Mutating an antibody Fv against the toxin HicA

The surface of the bacterial toxin HicA considered here combines helices, strands and loops, and carries both charged and hydrophobic side chains. The binder is an antibody Fv. Every structure, and every verdict on whether a mutation strengthens, weakens or preserves binding, is computed rather than measured.

Target sequence: MPKLPILKPKDAIKRFQKLGFVKDRQTGSHVILYHMKTKQRATIPLHLKDLPKGTLKAILNQTGISVEEFISV

Starting design: VH: EVQLVQSGAEVKKPGSSVKVSCKASGGTFSNFAFSWVRQAPGQGLEWMGVILPIYGATNYAQKFQGRVTITADESTSTAYMELSSLRSEDTAVYYCARFHTDDQIIFYWGQGTLVTVSS VL: NFMLTQPHSVSESPGKTVTISCTRSSGDDDIPYVQWYQQRPGSAPTTVIYENNKRPSGVPDRFSGSIDSSSNSASLTISGLKTEDEADYYCQSIDISAGSKVFGGGTKLTVL

Backbone model:
């Protein structure tokens, strides 16, 4: 099973952008990303130094992106 | 049952470009990632990059950044790798390889495409 | 940004056991998510081990893979060696920070 990296919110946003997500809006302490083709959304908290792996895994589960797809970019 | 069939061998001059195709059969094309890997004569395997067609997302090895372009056409179930500004050291067999991210089948390899760069 | 080091060649007699090592040169993480490929002369590579220790359908159980976190290495073990096992063997892992695949330099297995 591939392991998720420990990422800062900025780095997680950058990796989602490599997967084709774009910034939709920023609301307080979160950035909302969407994918124009799949219509999926990801909500990335900004207030953390590092995203906990459980938080990143939950975001991937909500978007339907596999861990393997995420670590390939 | 998964099969990757690549385009035929090519002879190219230095400074030109080559585009190698990789037609996939079996399974749903968009469920796979496609990597390109090359092997110079008598040398080992060298990863060039990957495409995730469902997202249109690519990632290239630093060595090839700026010279390689990987694309996919879902309607023809074909992945492509284009390498520009060819040099003699780009002479190699170019492989496409794919894996299915949902079932963890990691690589099915194409037969390879020899690209020879000579004057 | 790491390398995978394999011995250049190994040899062993039919019926014996060989182990091919694959050592990660550096980095913050252990060597994870390792695949092993067999390449016979003139042929494309084929997968013999994926996800550290799993065998694809059709690969004999005499092929096994393992990870040793303490030495930051992976191993491919082939028991009951046959002459048809003579091939080049490559390990491959993932540079998670770069999103890239890294291959070892390859090992030529000779069965004498």
């Amino acid at each position: 099973m591939p392991k998720l990296p420990i990422l800062k919110p900025k780095d997680a946003i950058k990796r989602f952008q490599k997967l084709g997500f774009v910034k939709d809006r920023q609301t307080g302490s979160h950035v909302i990303l969407y994918h124009m083709k799949t219509k999926q959304r990801a909500t990335i908290p900004l207030h953390l130094k590092d995203l906990p792996k459980g938080t990143l895994k939950a975001i991937l589960n909500q978007t339907g992106i596999s861990v393997e797809e995420f670590i390939s970019v | 049952e998964v099969q990757l069939v690549q385009s035929g061998a090519e002879v190219k001059k230095p400074g030109s470009s080559v585009k190698v195709s990789c037609k996939a059969s079996g399974g749903t094309f968009s469920n796979f990632a496609f990597s390109w890997v090359r092997q110079a004569p008598g040398q080992g395997l060298e990863w060039m990059g990957v495409i995730l067609p469902i997202y249109g997302a690519t990632n290239y090895a630093q060595k090839f950044q700026g010279r390689v372009t990987i694309t996919a056409d879902e309607s023809t179930s074909t992945a492509y790798m284009e390498l520009s500004s060819l040099r003699s050291e780009d002479t190699a067999v170019y492989y496409c390889a794919r894996f299915h991210t949902d079932d963890q089948i990691i690589f099915y390899w194409g037969q390879g495409t020899l690209v020879t760069v000579s004057s | 940004n790491f390398m995978l080091t394999q011995p250049h060649s190994v040899s062993e007699s039919p019926g014996k056991t060989v182990t091919i090592s694959c050592t990660r040169s550096s980095g913050d993480d252990d060597i994870p998510y390792v695949q092993w490929y067999q390449q016979r002369p003139g042929s494309a590579p084929t997968t013999v081990i994926y996800e550290n220790n799993k065998r694809p359908s059709g690969v004999p159980d005499r092929f096994s893979g393992s990870i040793d976190s303490s030495s930051n290495s992976a191993s491919l073990t082939i028991s009951g060696l046959k002459t048809e096992d003579e091939a080049d063997y490559y390990c491959q892992s993932i540079d998670i920070s770069a999103g890239s695949k890294v291959f070892g330099g390859g090992t030529k297995l000779t069965v004498l």

H: and L: mark the binder's heavy and light chains, and residues without a prefix belong to the target. Numbering runs sequentially along each chain. Each trial is built on and compared with the reference, meaning the best design so far.

The starting design has no reliable placement on HicA, so L:Y33 in CDR-L1 has no assignable contacts. Is L:Y33L predicted to favour binding or disfavour it? It disfavours it. The variant cannot be placed either, so contacts offer no explanation.

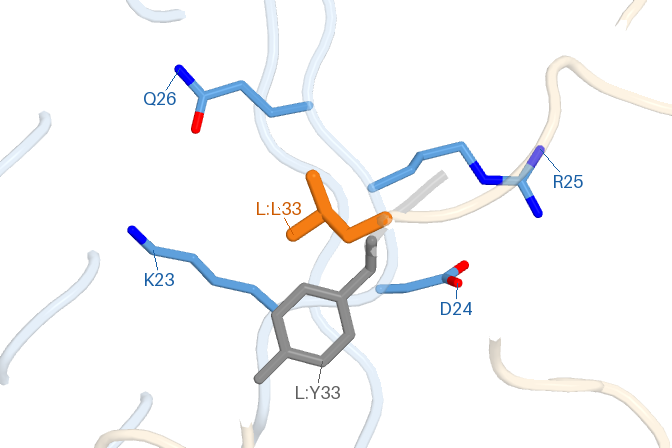
L:Y33L, with the old binder laid onto the new pose, shows the old side chain in gray, the new in orange and target residues K23, D24, R25 and Q26 in blue. Only one of the repeated predictions is pictured each time, with dashes for its possible hydrogen bonds; the text follows the consensus of the predictions, so the two can differ.

The partners of H:F99 in CDR-H3 are equally unknown. Would H:F99E + L:Y33G be a gain or a loss for binding? A predicted loss. Two aromatic rings go at once, and without a dependable pose neither removal can be blamed.

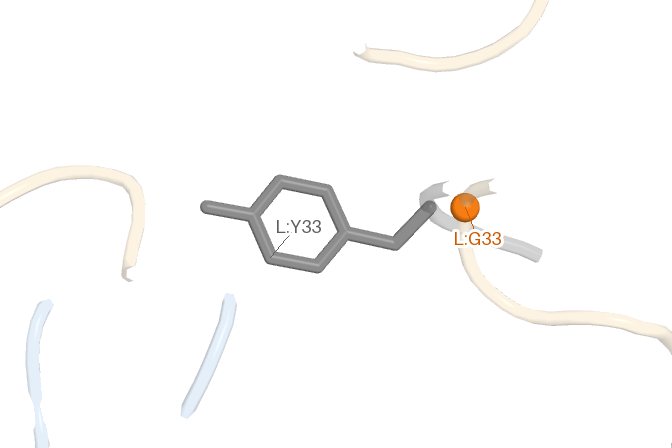
L:Y33G is shown with the old binder laid onto the new pose and no target residue near enough to draw.

H:L52K + L:E51W alters CDR-H2 and CDR-L2, again at positions without known contacts. Does it tend to improve or spoil binding? It tends to spoil it in the prediction. The placement remains uncertain, and so does the cause.

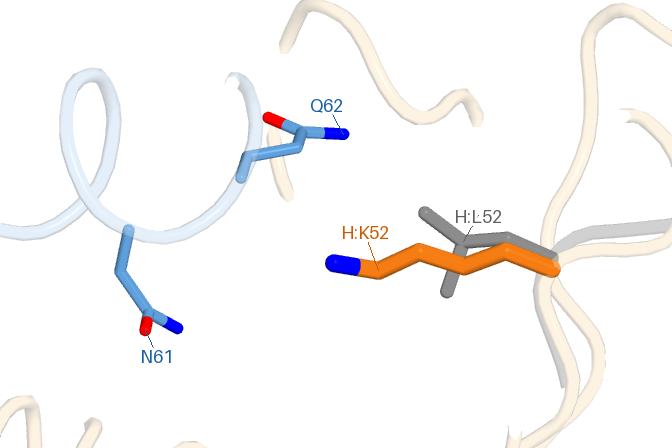
H:L52K appears with N61 and Q62, the old binder laid onto the new pose.

H:D102K reverses the charge of a CDR-H3 residue whose contacts cannot be assigned. How should the variant rank in predicted binding? Far above the reference, which it now replaces. A well-defined pose appears, in which H:K102 lies against E69, forms a salt bridge with it and hydrogen-bonds to the backbone of G64. Aspartate would probably be repelled by E69, whereas lysine complements its charge and can also donate to a backbone carbonyl.

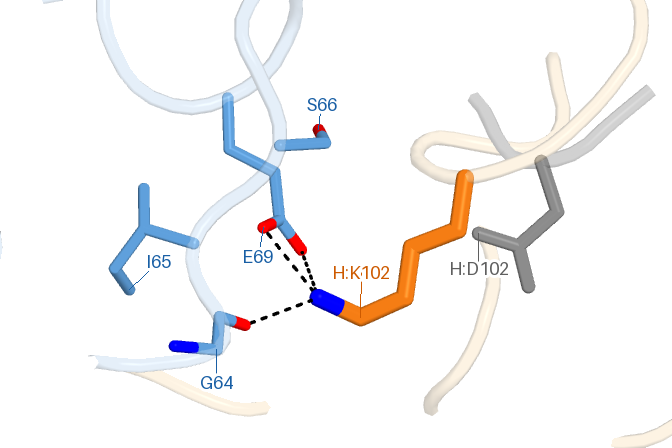
H:D102K is shown with G64, I65, S66 and E69.

In CDR-H2, H:Y55 nestles among L19, H35, T38, I65 and E69, with a hydrogen bond to E69 and a backbone hydrogen bond to H35. H:A57 rests on L19. What is the likely effect of H:Y55H + H:A57D? Likely a large loss in computed binding, and the pose becomes unreliable. Histidine may fill the tyrosine's space poorly, and aspartate would put a charge beside a leucine, but their effects cannot be separated.

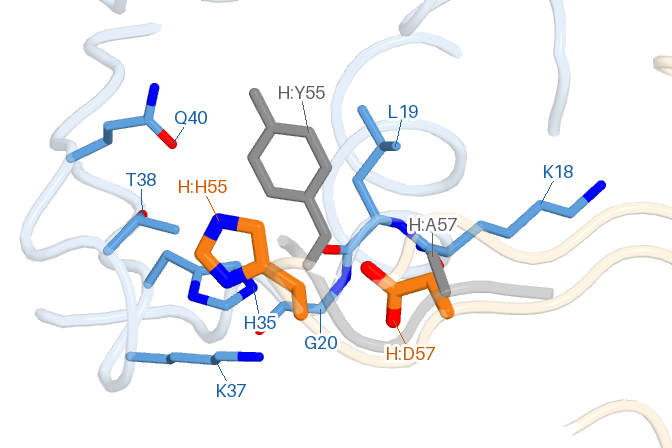
H:Y55H + H:A57D is laid onto the earlier design's pose, near L19, H35, K37 and T38.

L:Y33 lies against M1 and P2, while L:S97 in CDR-L3 grazes R15. Say we engineer in L:Y33F + L:S97R: gain, loss or no real change? A predicted loss. Both new residues keep the old contacts, but CDR-H3 changes. H:T101 loses its backbone hydrogen bond to S66 and its packing against E69, and H:F99 leaves E68, while H:K102 picks up a backbone bond to S66 and H:Q104 meets E68. An arginine near R15 may be repelled, though this pair cannot establish that.

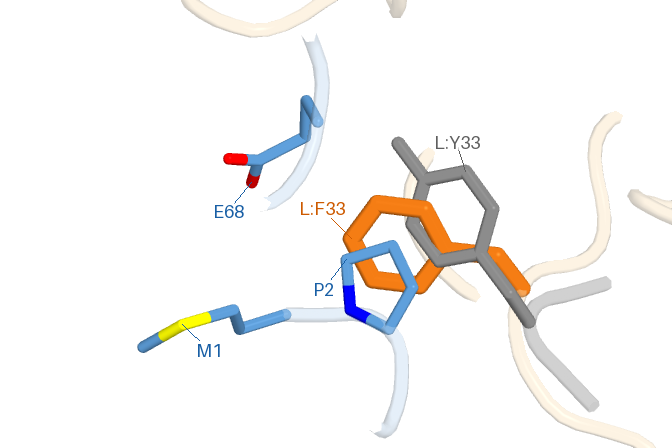
L:Y33F is shown with M1, P2 and E68.

L:K101 in CDR-L3 forms a salt bridge with E68. Does L:K101P favour binding or disfavour it? It strongly disfavours it in the model, and the binder can no longer be placed with confidence. Proline removes the positive charge and constrains the backbone, and either could be responsible.

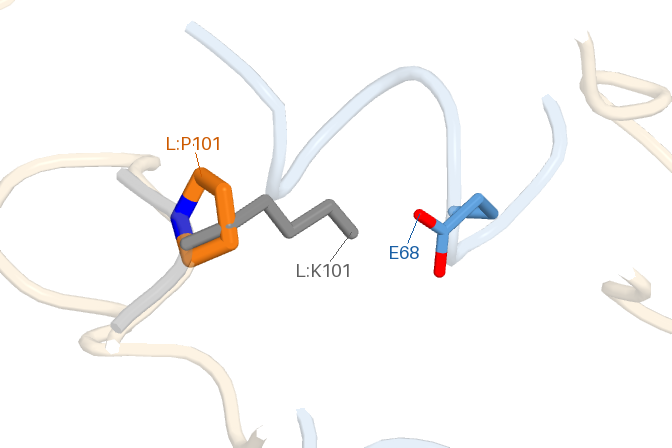
L:K101P is laid onto the earlier design's pose, beside E68.

H:K102 engages G64 and E69, while L:A98 in CDR-L3 only brushes V73. Would H:K102F + L:A98T be a gain or a loss? A computed loss. H:F102 leans on S66 without the lysine's polar bonds, and L:T98 stays at the fringe of V73. H:Y55 gains packing and a hydrogen bond with Q40 but loses I65 and its backbone bond to H35, and H:P53 loses its backbone bond to K37. The missing salt bridge is a plausible cause, although the threonine may contribute.

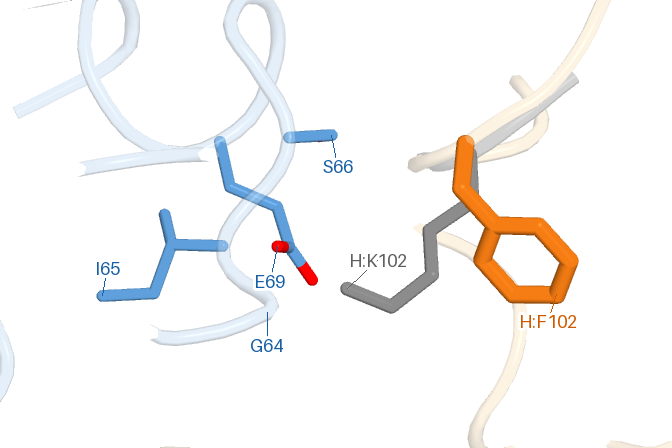
H:K102F appears with G64, I65, S66 and E69.

H:I105 in CDR-H3 sits against E68, and L:Y33 against M1 and P2. How should H:I105S + L:Y33G rank? About level with the reference in predicted binding, so it is not carried forward. H:S105 hardly reaches E68, and L:G33 has no consistent partner. Either the lost packing matters little, or one mutation offsets the other.

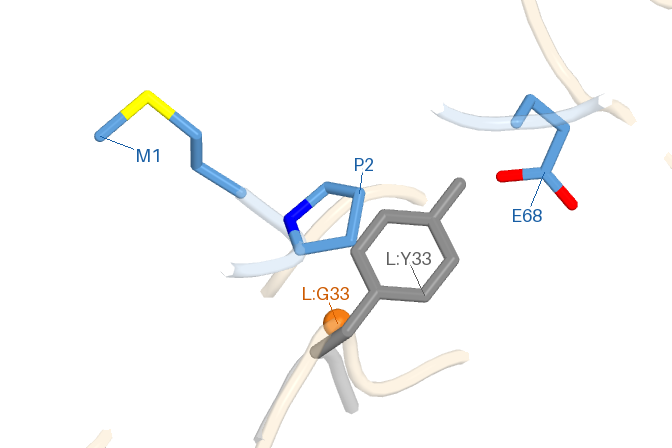
L:Y33G is shown with M1, P2 and E68.

What is the likely effect of L:Y33M, which exchanges the ring on M1 and P2 for a flexible chain? Likely a large loss in modelled binding. The methionine retains only P2. Losing M1 hardly explains the result, since the preceding variant gives up both contacts and holds level.

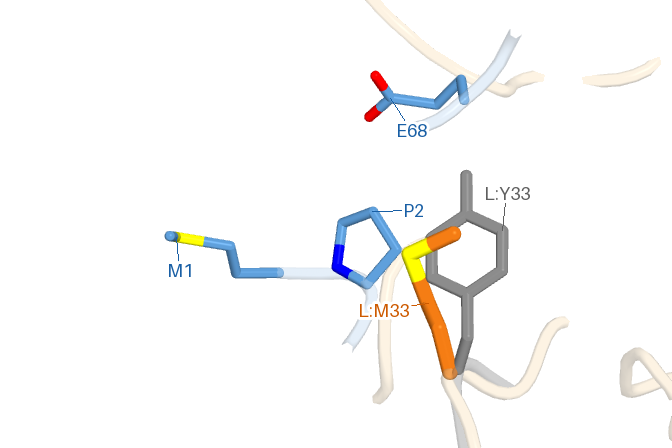
L:Y33M is shown with M1, P2 and E68.

H:Y55 and H:K102 both bond to E69, and the tyrosine also fills the patch around L19 and H35. Say we introduce H:Y55M + H:K102H: gain, loss or no real change? A large predicted loss, with no trustworthy pose. Methionine lacks the ring and hydroxyl, while histidine is shorter than lysine and mostly uncharged. Together they probably loosen the hold on E69 from two sides.

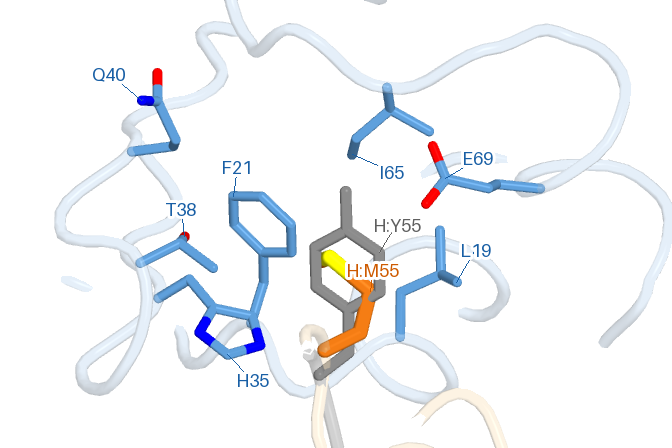
H:Y55M appears among L19, H35, T38, I65 and E69.

H:L52 presses against E69, and L:G99 in CDR-L3 skims I71, S72 and V73. Does H:L52R + L:G99T favour binding or disfavour it? It is predicted to disfavour it heavily, and the placement becomes uncertain. Arginine might seem a good partner for E69, but it may not fit here, or threonine may strain a loop that needs glycine.

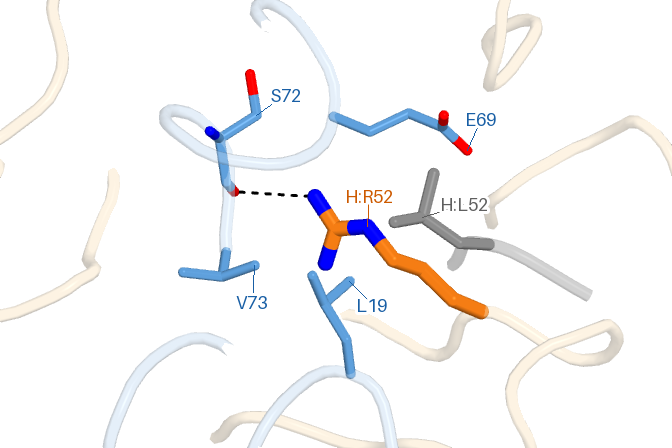
H:L52R is shown with L19, E69, S72 and V73.

In CDR-H2, H:I54 makes glancing contact with K37, T38 and E69, while H:N59 hydrogen-bonds to the S72 backbone and touches V73. Would H:I54L + H:N59L be a gain or a loss? A large computed loss. H:L54 gains a backbone hydrogen bond to K37 and settles on T38, and L:S97 gains a backbone bond to R15. However, H:L59 keeps only V73, H:F99 and L:K101 let go of E68, and L:I96 leaves I71. The lost bond to S72 and salt bridge to E68 may outweigh the additions.

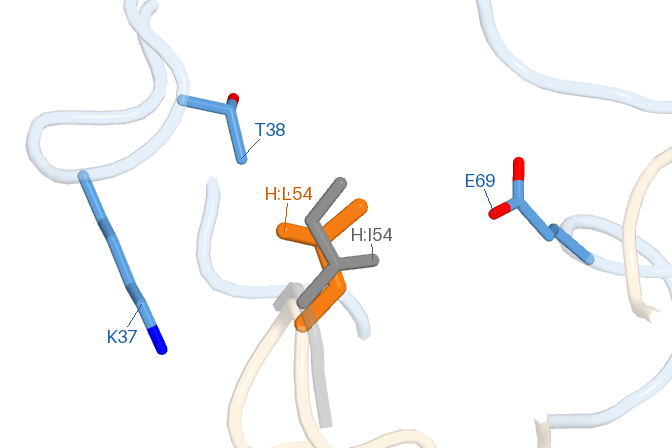
H:I54L is shown with K37, T38 and E69.

H:K102Q replaces the lysine that links G64 and E69 with a neutral amide. Does it tend to improve or spoil binding? It tends to spoil predicted binding. Glutamine hydrogen-bonds to E69, but the salt bridge, the packing and the bond to G64 are gone. This single mutation suggests that lysine's charge and reach supply something that polarity alone does not.

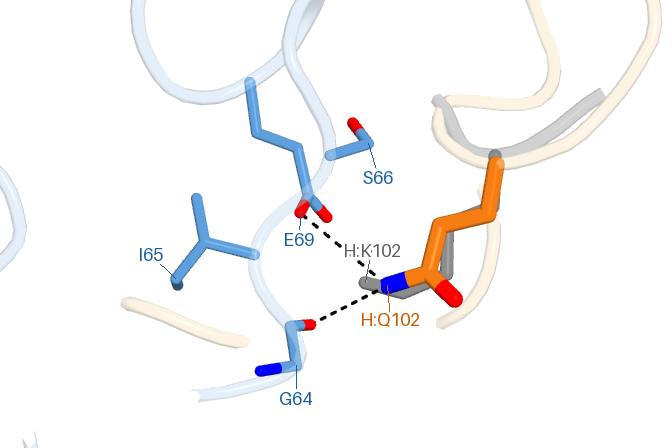
H:K102Q appears with G64, I65, S66 and E69.

H:P53 in CDR-H2 makes a backbone hydrogen bond to K37. How should H:P53Q rank? Below the reference, by prediction. That bond survives, but H:F99 and H:I105 leave E68 as H:Q104 meets it, and H:T101 loses its backbone bond to S66. Proline may help indirectly, by holding a loop shape that seats the neighbouring CDR-H3.

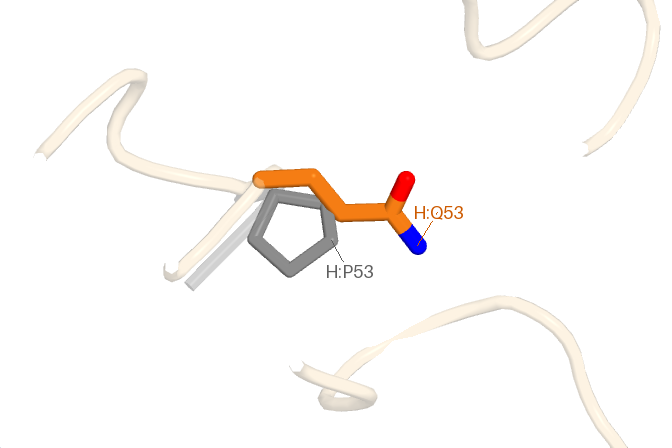
H:P53Q is shown with no target residue close enough to draw.

In the reference, H:I105 contacts E68 and L:Y33 contacts M1 and P2. What is the likely effect of H:I105P + L:Y33G? Likely a gain in computed binding, and the variant becomes the reference. H:P105 stays against E68, while L:G33 just grazes K3. H:K102 keeps its salt bridge to E69 but not its packing there, L:D30 loses a salt bridge to K3, and L:I96 leaves I71, so added contacts do not explain the gain. This variant differs from H:I105S + L:Y33G only at H:105, so proline outranks serine in this setting, perhaps by stiffening CDR-H3 while preserving contact with E68.

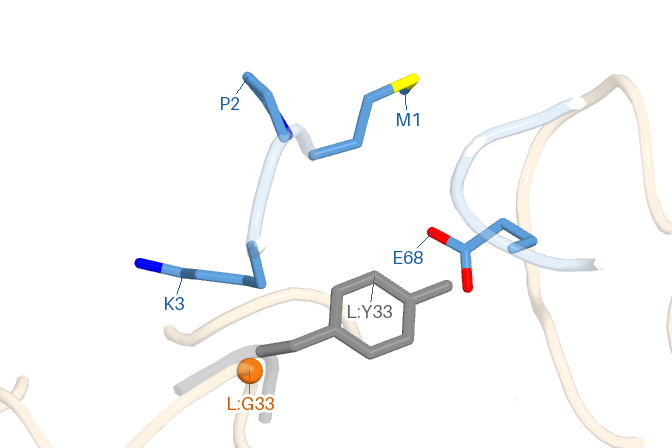
L:Y33G is shown with M1, P2, K3 and E68.

H:N59 still bonds to the S72 backbone and rests on V73. Say we make H:N59S: gain, loss or no real change? A predicted loss. Serine keeps V73 and L:I96 regains I71, but the bond to S72 disappears. Serine is probably too short to make it, just as the earlier leucine lacks the polar group.

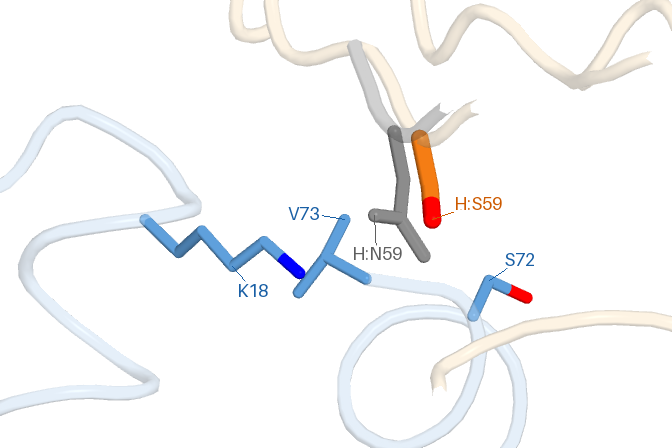
H:N59S is shown with K18, S72 and V73.

The best design overall carries H:D102K + H:I105P + L:Y33G. It ranks far above the start in predicted binding and has a confidently modelled interface.

Final design: VH: EVQLVQSGAEVKKPGSSVKVSCKASGGTFSNFAFSWVRQAPGQGLEWMGVILPIYGATNYAQKFQGRVTITADESTSTAYMELSSLRSEDTAVYYCARFHTKDQPIFYWGQGTLVTVSS VL: NFMLTQPHSVSESPGKTVTISCTRSSGDDDIPGVQWYQQRPGSAPTTVIYENNKRPSGVPDRFSGSIDSSSNSASLTISGLKTEDEADYYCQSIDISAGSKVFGGGTKLTVL

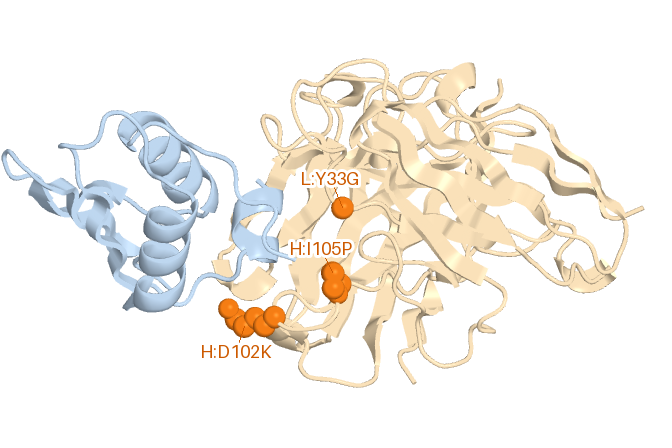
The whole final complex shows the target in pale blue and the binder in pale orange, with side chains that differ from the start as orange spheres.

The predictions favour a binder that surrounds the acidic pair E68 and E69, mainly with its heavy chain. H:102 does best with a long, positive side chain that reaches both E69 and the G64 backbone. H:L52 and H:T101 also meet E69, while H:F99 and H:P105 lay nonpolar rings against E68. In CDR-H2, the preferred residues are tyrosine at H:55, which combines broad packing with a hydrogen bond to E69, a small alanine at H:57 beside L19, proline at H:53, and asparagine at H:59 for the S72 backbone. The evidence for H:52, H:55, H:57 and H:99 comes only from contacts and paired mutations.

The light chain adds hydrophobic contacts, L:I94 with I71 and L:I96 with K3 and P5, and L:I96 also makes a backbone bond to R15. Glycine serves at L:33 alongside H:P105, whereas leucine and methionine there each fare worse than tyrosine. The predictions argue against acidic or neutral residues at H:102, proline at L:101, and trading polar bonds to the target for hydrophobic contact alone.